# Mutations in a minibinder against a thioesterase domain-containing protein

The target was a thioesterase domain-containing protein from Actinomycetota.

Target sequence, possibly a single domain of the protein: MKDGNGGLSAEQLSALSRHFEEDITFSRHMGARVKDVEPGRATLYIDVEEFHMNGAGSLHGGVYASLIDNAMGLALIALVGVRTATVNLNVHFLGPVKEGRISCTAEVVHRSRRLATLEARVCNGEGELVALGTGTFRVFEQRGNPLV

Starting binder sequence: SSFFDPGLSTKERLRLLMSFFEKVDRVLEDADDDDYVQFAALFAQHANAAHDAGERLSEADLQDLYDAADQLFSGQSEEDRNEVKALTRDFADN

Computed backbone of the complex, before any changes:
């Protein structure tokens, strides 16, 4: 059942992290950074700023969702080494955030030939869970460069 | 264990969902990847919505999924489409 090939190498993981932070305009605009990435698991963080807020001064729901989606995508690409795409993303917003750092750790729960399922947890700077995500991602058959 | 059991962890629930998808994949191994993925997306949407509401898949949910199987897998045998529907009912009931 599980893929036994181990995913991307350490050098490829470094390149993936740099690409995410530096080359992807959405990631740079959002301020998302890679804390850690390994095959099937990734942790991203942002330092919350004014432009992340909704009109009531709390973190915009779209920011939680974007961080979750990006962390899941990284975790999966790191495992499979091929293109992936989000199919479904389900987000439970569990607590507000007004300042500080939030981090999101995503894990591949199960992978098949064409699909994978993932879980992601978003915590504030005090370690409290503020959002939970589940996702289904498409895994493409091609064994090409996952960054293209 | 049931996907809808409120005592399951998220990881346990996702493993059940993937187990279902793998069963469908075995029945529909020749189906177009885009059609298979579209069915999986719709299925996950219904299952997650029901779970989030504290409910099971309704008869209306099941009818939507049966209709989707008929539409998306029209190029497969009637026997295979009926097996997908049976797997869908089993997931909902168990």

All structures and binding effects described here were computed, and would need to be confirmed by experiment.

## Variant 1: p.Val37Thr

With p.Val37Thr in the binder, predicted binding was stronger than for the starting design. Val37, in the second helix, lay against target Val87 and Arg138, and threonine kept both contacts. Farther along the helix, binder Ala44 came to rest on target Asn88, and binder Asn48 formed a hydrogen bond to the same residue. Threonine has valine's branched shape with a hydroxyl in place of one methyl, which may suit a site between a hydrophobic and a charged side chain. This variant became the running best.

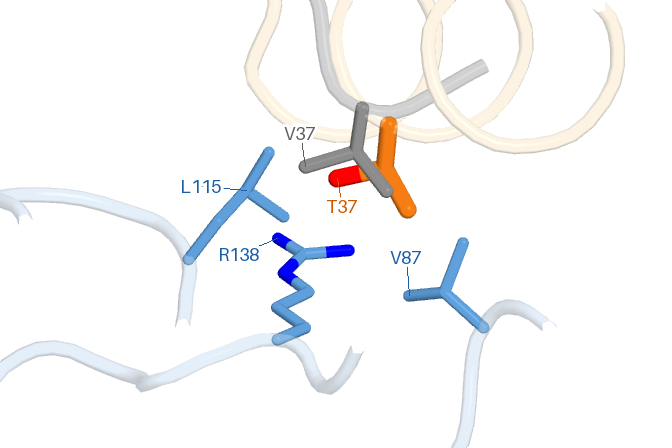
The p.Val37Thr site, with the old side chain in gray, the new one in orange, and target Val87, Leu115 and Arg138 in blue. Dashes in these pictures mark polar contacts in a single prediction; the description keeps to bonds found in a majority of the models.

## Variant 2: p.Glu29Ser

The mutation p.Glu29Ser was worth a look because it left predicted binding essentially unchanged. Glu29, in the loop after the binder's first helix, only grazed target Arg113 and Arg114. Serine gained a backbone hydrogen bond to Arg113, apparently too small a benefit to matter, and was not kept.

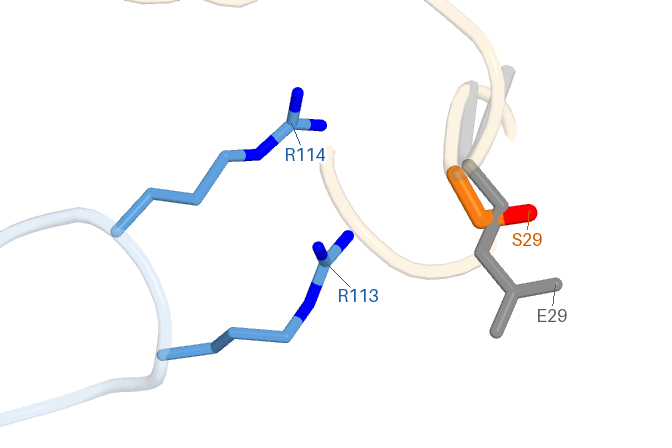
The p.Glu29Ser site with target Arg113 and Arg114.

## Variant 3: p.Leu42Phe

Following p.Leu42Phe, computed affinity fell far below that of the running best. Neither side chain at this second-helix position made lasting contact with the target, but binder Ala44 lost its contact with target Asn88. The larger ring may have disturbed the binder's own packing and shifted the helix. Leu42 was retained.

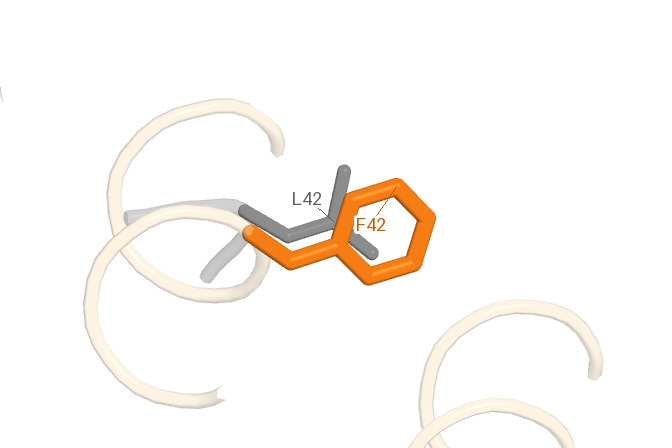
The p.Leu42Phe site, with no target residue near enough to show.

## Variant 4: p.Asp25Tyr

With p.Asp25Tyr in place, modelled binding was far weaker than for the running best. Asp25, in the binder's first helix, had formed salt bridges with target Arg113 and Arg114. The variant could not be placed reliably on the target, so its contacts were unknown. A neutral ring cannot replace that charge pairing, which probably explained the loss. Asp25 stayed.

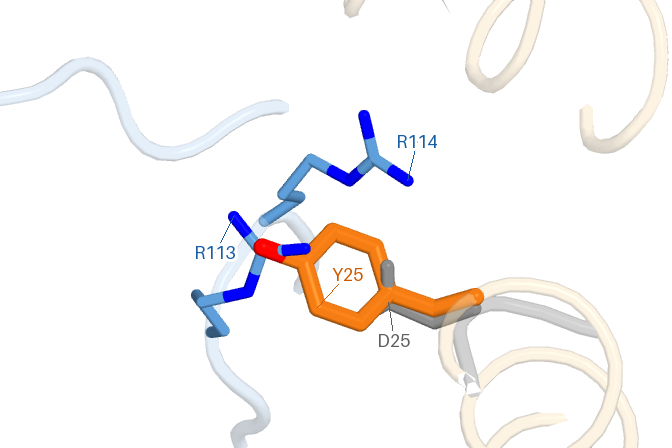
The p.Asp25Tyr variant laid onto the earlier design's pose, beside target Arg113 and Arg114.

## Variant 5: p.Arg15Ala + p.Ala41Val

The pair p.Arg15Ala + p.Ala41Val was of interest because it severely impaired predicted binding. In the binder's first helix, Arg15 had rested on target Val109, while Ala41 in the second lightly touched target Val87 and Asn88. No dependable binding arrangement emerged. Shortening residue 15 may have removed useful packing, or enlarging residue 41 may have crowded the target strand, but the effects could not be separated. Both mutations were dropped.

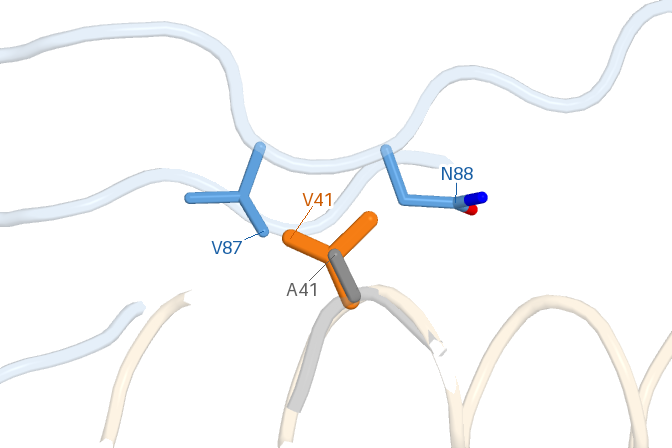
The p.Ala41Val mutation, with the variant laid onto the earlier design's pose, beside target Val87 and Asn88.

## Variant 6: p.Gln76Ala

After p.Gln76Ala, predicted affinity decreased relative to the running best. Neither glutamine nor alanine at this binder loop position engaged the target consistently, so the contacts did not explain the result. Gln76 was retained.

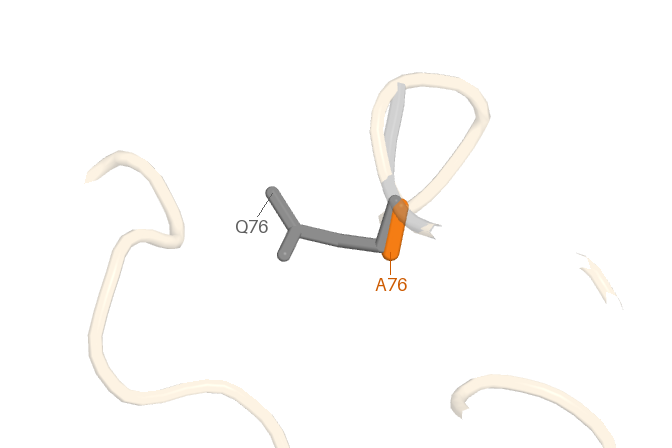
The p.Gln76Ala site, with no target residue within drawing distance.

## Variant 7: p.Thr37Asp

With p.Thr37Asp in place, computed binding was much weaker than for the running best. Binder Thr37 had sat against target Val87 and Arg138, whereas the aspartate variant had no trustworthy placement. An acid might seem a natural partner for arginine, but the cost of stripping water from a carboxylate beside Val87 may have outweighed any attraction. Thr37 stayed.

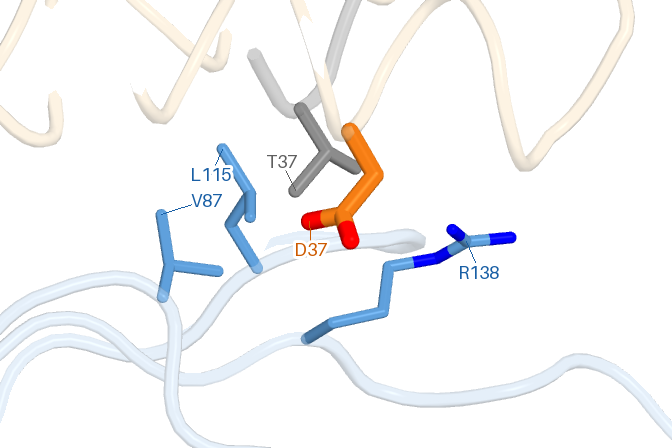
The p.Thr37Asp site with target Val87, Leu115 and Arg138.

## Variant 8: p.Ala31Met

The mutation p.Ala31Met deserved attention because it impaired modelled binding. Ala31, in the binder's loop, had made a backbone hydrogen bond to target Arg114. Methionine only brushed that arginine, and the backbone bond from binder Leu28 to it also disappeared. The longer side chain probably displaced the loop, which is one way a substitution can break main-chain interactions. Ala31 was kept.

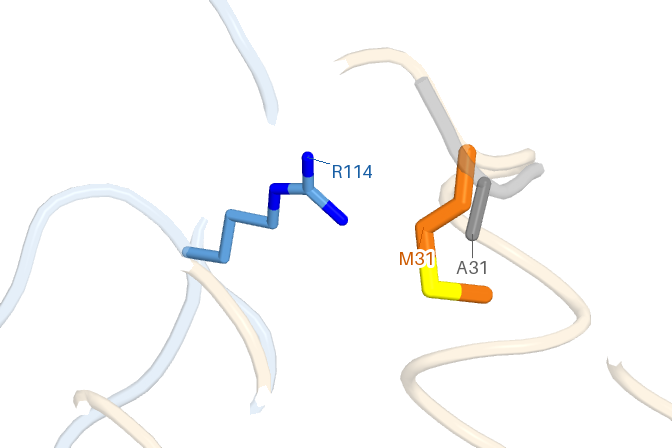
The p.Ala31Met site with target Arg114.

## Variant 9: p.Thr10Glu

Following p.Thr10Glu, predicted affinity dropped sharply from that of the running best. Thr10, at the start of the binder's first helix, had packed against target Glu119. The variant's position on the target was uncertain, but repulsion between the neighbouring glutamates was a plausible cause. Thr10 remained.

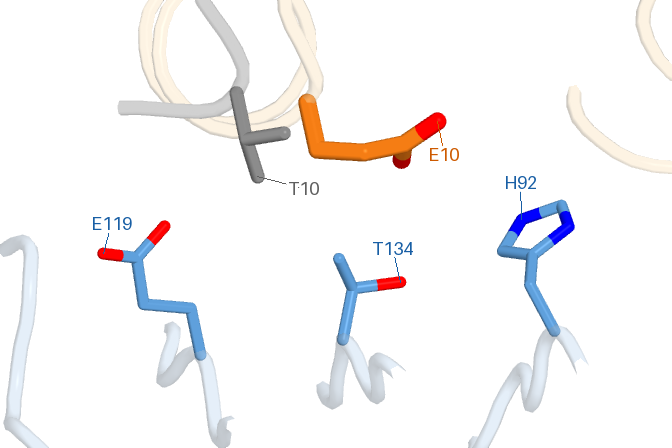
The p.Thr10Glu site with target His92, Glu119 and Thr134.

## Variant 10: p.Asp32Phe

With p.Asp32Phe in place, binding was predicted to be far weaker than for the running best. Binder Asp32 had made only glancing contact with target Arg114, too little to explain the loss, and the variant yielded no reliable complex. A large hydrophobic ring may have favored a different loop shape. The mutation was discarded.

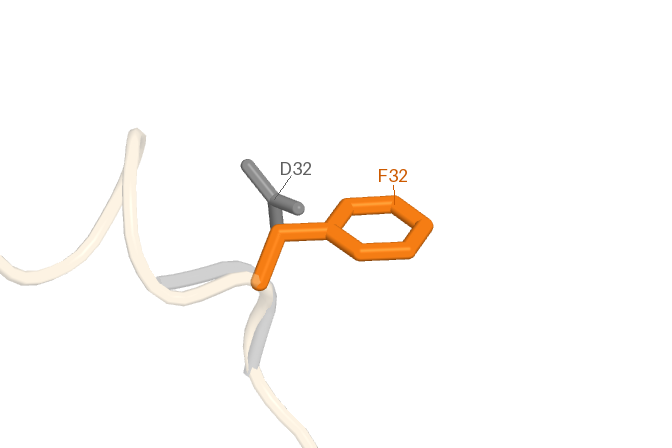
The p.Asp32Phe site, with no target residue close enough to appear.

## Variant 11: p.Ala41Gly

The mutation p.Ala41Gly was worth a look because it improved predicted binding. Like alanine, glycine scarcely touched target Val87 and Asn88, but its neighbours changed partners. Binder Thr37 exchanged target Val87 for target Leu115, and binder Ala40 also gained contact with Leu115. Although glycine usually destabilizes a helix, removing the methyl may have let this one settle more favorably on the target. That reading agreed with the poor result for valine here, though valine was never tested alone. This variant, carrying Thr37 and Gly41, became the running best.

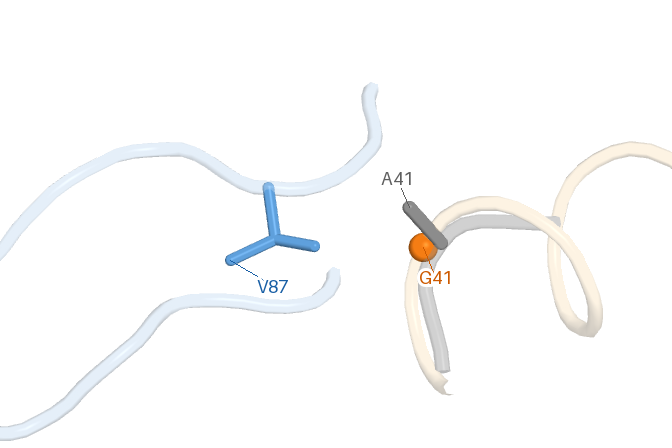
The p.Ala41Gly site with target Val87.

## Variant 12: p.Phe21Thr + p.Gln45Arg

After p.Phe21Thr + p.Gln45Arg, computed affinity decreased greatly relative to the running best. Residue 21, in the binder's first helix, still met target Leu115, and residue 45, in the second, still only skimmed target Asn88. However, binder Thr37 and Ala40 both left Leu115, and binder Leu14 lost target Glu119.

The return of Thr37 to target Val87 and a new backbone hydrogen bond from binder Gly41 to Asn88 did not compensate. Losing the phenyl ring may have loosened the packing around Leu115, although the new arginine could also have contributed. Neither mutation was kept.

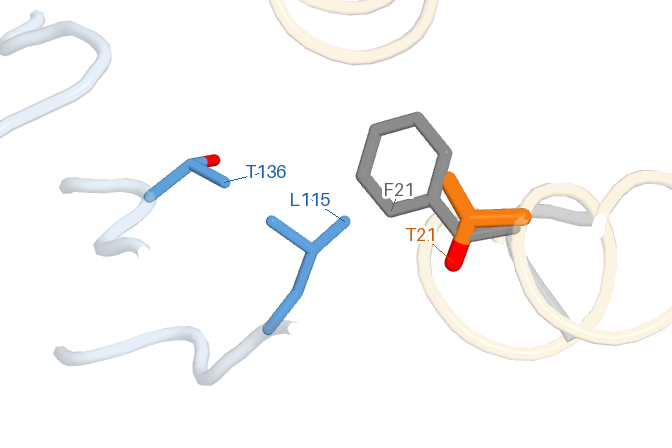
The p.Phe21Thr site with target Leu115 and Thr136.

## Variant 13: p.Tyr36Phe

With p.Tyr36Phe in place, modelled binding was weaker than for the running best. Either ring at this second-helix position lay against target Arg114 and Leu115, but with phenylalanine, binder Thr37 slipped from Leu115 back to target Val87. The tyrosine hydroxyl may have helped position the helix, although no hydrogen bond from it to the target was evident. Tyr36 stayed.

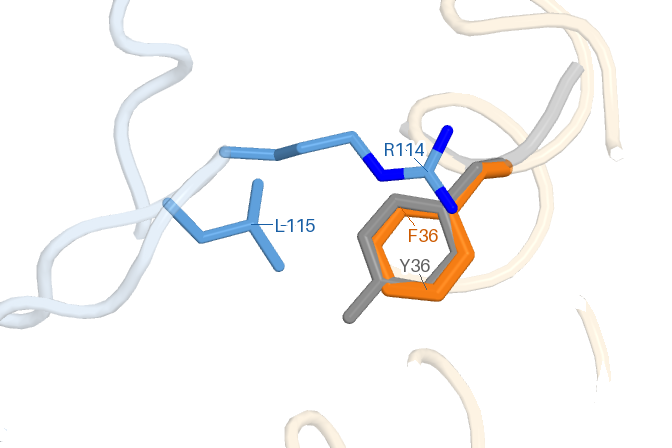
The p.Tyr36Phe site with target Arg114 and Leu115.

## Variant 14: p.Phe21His + p.Thr37Tyr

The pair p.Phe21His + p.Thr37Tyr merited attention because it greatly impaired predicted binding. Binder His21 preserved the contact with target Leu115. Binder Tyr37 kept threonine's contacts with target Leu115 and Arg138, and also reached target Arg114, packing against it and hydrogen bonding to its backbone.

Elsewhere, binder Leu14 lost contact with target Glu119, and binder Glu22 and Leu28 lost their hydrogen bonds to target His110 and Arg114, respectively. Tyrosine's bulk, histidine's polarity or both may have unsettled the wider interface. The pair was dropped.

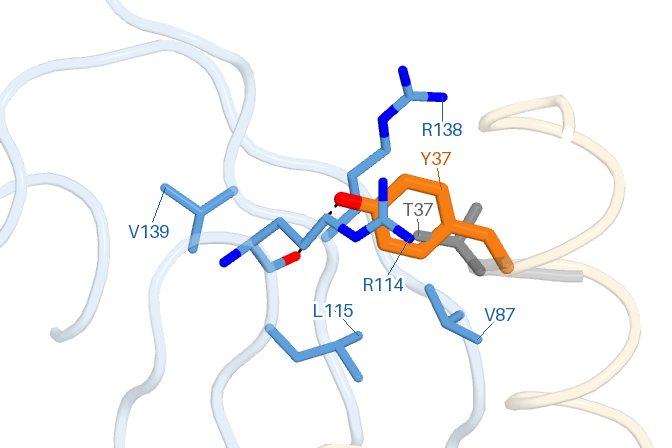
The p.Thr37Tyr site with target Val87, Arg114, Leu115, Arg138 and Val139.

## Variant 15: p.Glu29Pro + p.Asp32Pro

Following p.Glu29Pro + p.Asp32Pro, predicted affinity rose above that of the running best. Both acidic loop residues had made only marginal target contacts. Binder Pro29 now formed a backbone hydrogen bond to target Arg113, while Pro32 still just grazed target Arg114. In the first helix, binder Arg15 and Met18 gained contacts with target His110 and Arg111, respectively, and binder Glu22 lost its hydrogen bond to His110.

Serine at position 29 had also bonded to Arg113 without benefit, so that bond alone was an unlikely explanation. Proline restricts the backbone and may have held the loop in a suitable shape, though neither mutation could be credited individually. Both were carried into the new running best.

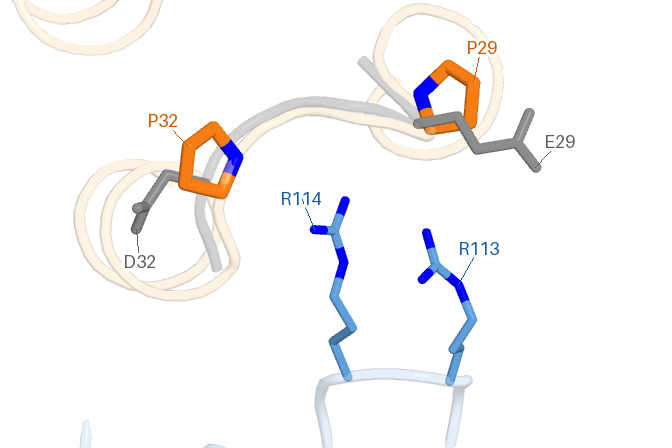
The p.Glu29Pro + p.Asp32Pro sites with target Arg113 and Arg114.

## Variant 16: p.Asp52Tyr

With p.Asp52Tyr in place, computed binding was far weaker than for the running best. Asp52, in the binder's second helix, had hydrogen bonded to target Asn90 and His92. Tyrosine still leaned on His92 but made neither bond. Binder Asn48 also lost its bond to target Asn88, and the newly gained contacts of binder Arg15 and Met18 vanished. The compact carboxylate probably anchored this end of the helix, and it was retained.

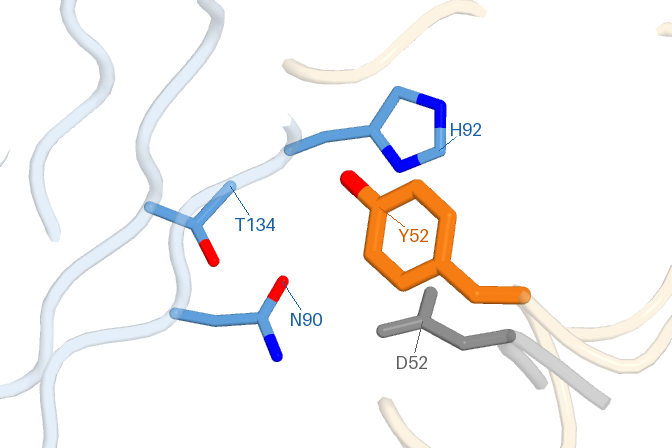
The p.Asp52Tyr site with target Asn90, His92 and Thr134.

## Variant 17: p.Arg15Phe

The mutation p.Arg15Phe was of interest because it hardly moved predicted binding. Arginine and phenylalanine both rested against target His110, suggesting that this binder position did not need a positive charge. The running best kept Arg15.

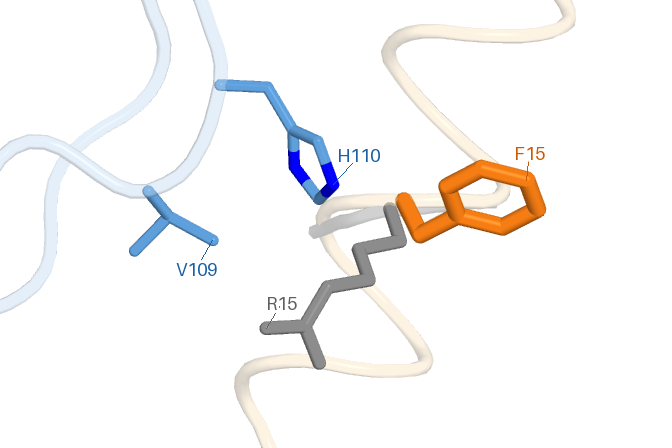
The p.Arg15Phe site with target Val109 and His110.

## Variant 18: p.Leu17Ala + p.Phe21Val

After p.Leu17Ala + p.Phe21Val, modelled affinity fell steeply relative to the running best. In the binder's first helix, residue 17 lost its faint contact with target Thr136, and Val21 barely reached target Leu115, against which phenylalanine had packed. Binder Ala40 also lost Leu115, and binder Met18 lost target Arg111. Binder Arg15 moved from target His110 to Val109, while binder Glu22 packed against His110 and regained its hydrogen bond there.

Shrinking both hydrophobic side chains probably left the region underpacked, although their separate shares were unknown. Neither mutation was kept.

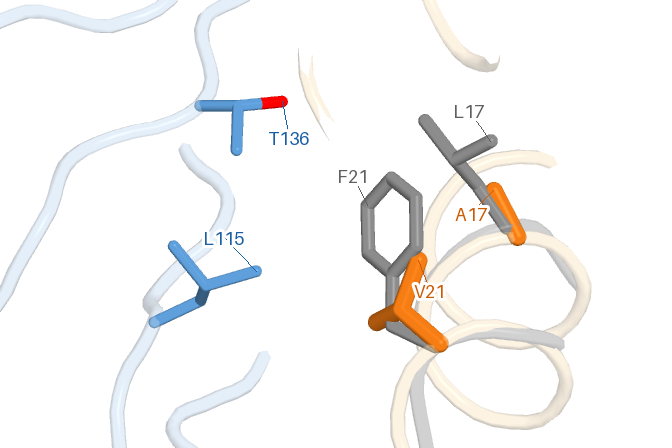
The p.Leu17Ala + p.Phe21Val sites with target Leu115 and Thr136.

## The combination p.Glu29Pro + p.Asp32Pro + p.Val37Thr + p.Ala41Gly

The best design overall carried p.Glu29Pro + p.Asp32Pro + p.Val37Thr + p.Ala41Gly. Its predicted binding was far stronger than that of the starting design, and its interface was modelled with confidence.

Final binder sequence: SSFFDPGLSTKERLRLLMSFFEKVDRVLPDAPDDDYTQFAGLFAQHANAAHDAGERLSEADLQDLYDAADQLFSGQSEEDRNEVKALTRDFADN

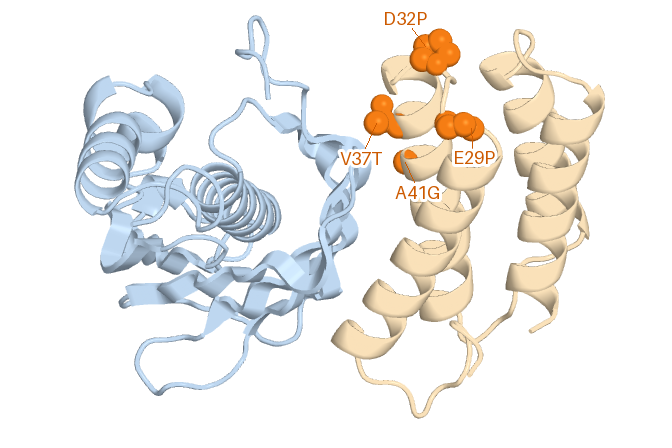
The whole final complex, with the target in pale blue, the binder in pale orange and the side chains that differ from the start as orange spheres.

## What the predictions favored

The predictions favored a binder that surrounded target Leu115 with hydrophobic Met18 and Phe21, aromatic Tyr36 with its hydroxyl intact, and small, neutral Thr37 and Ala40. Glycine was preferred nearby at binder position 41. Every variant that replaced Phe21 fared much worse, although each also carried a second mutation.

Around this patch, the favored design matched the target's polar groups. Binder Asp25, Asp33 and Asp34 supplied acids for target Arg113, Arg114 and Arg138, and binder Asn48 and Asp52 hydrogen bonded along the target strand bearing Asn88, Asn90 and His92. Early in the first helix, neutral binder Thr10 met target Glu119, binder Lys11 paired with target Glu107, and binder Leu14 covered target Val109, Thr117 and Thr134. The binder's loop held target Arg113 and Arg114 through backbone hydrogen bonds, and did best with Ala31 and the prolines at 29 and 32 together.

The predictions argued against acids at binder positions 10 and 37, tyrosine in place of Asp25 or Asp52, and large hydrophobic side chains at loop positions 31 and 32. They also favored keeping binder Leu42 and Gln76, even though neither made steady contact with the target.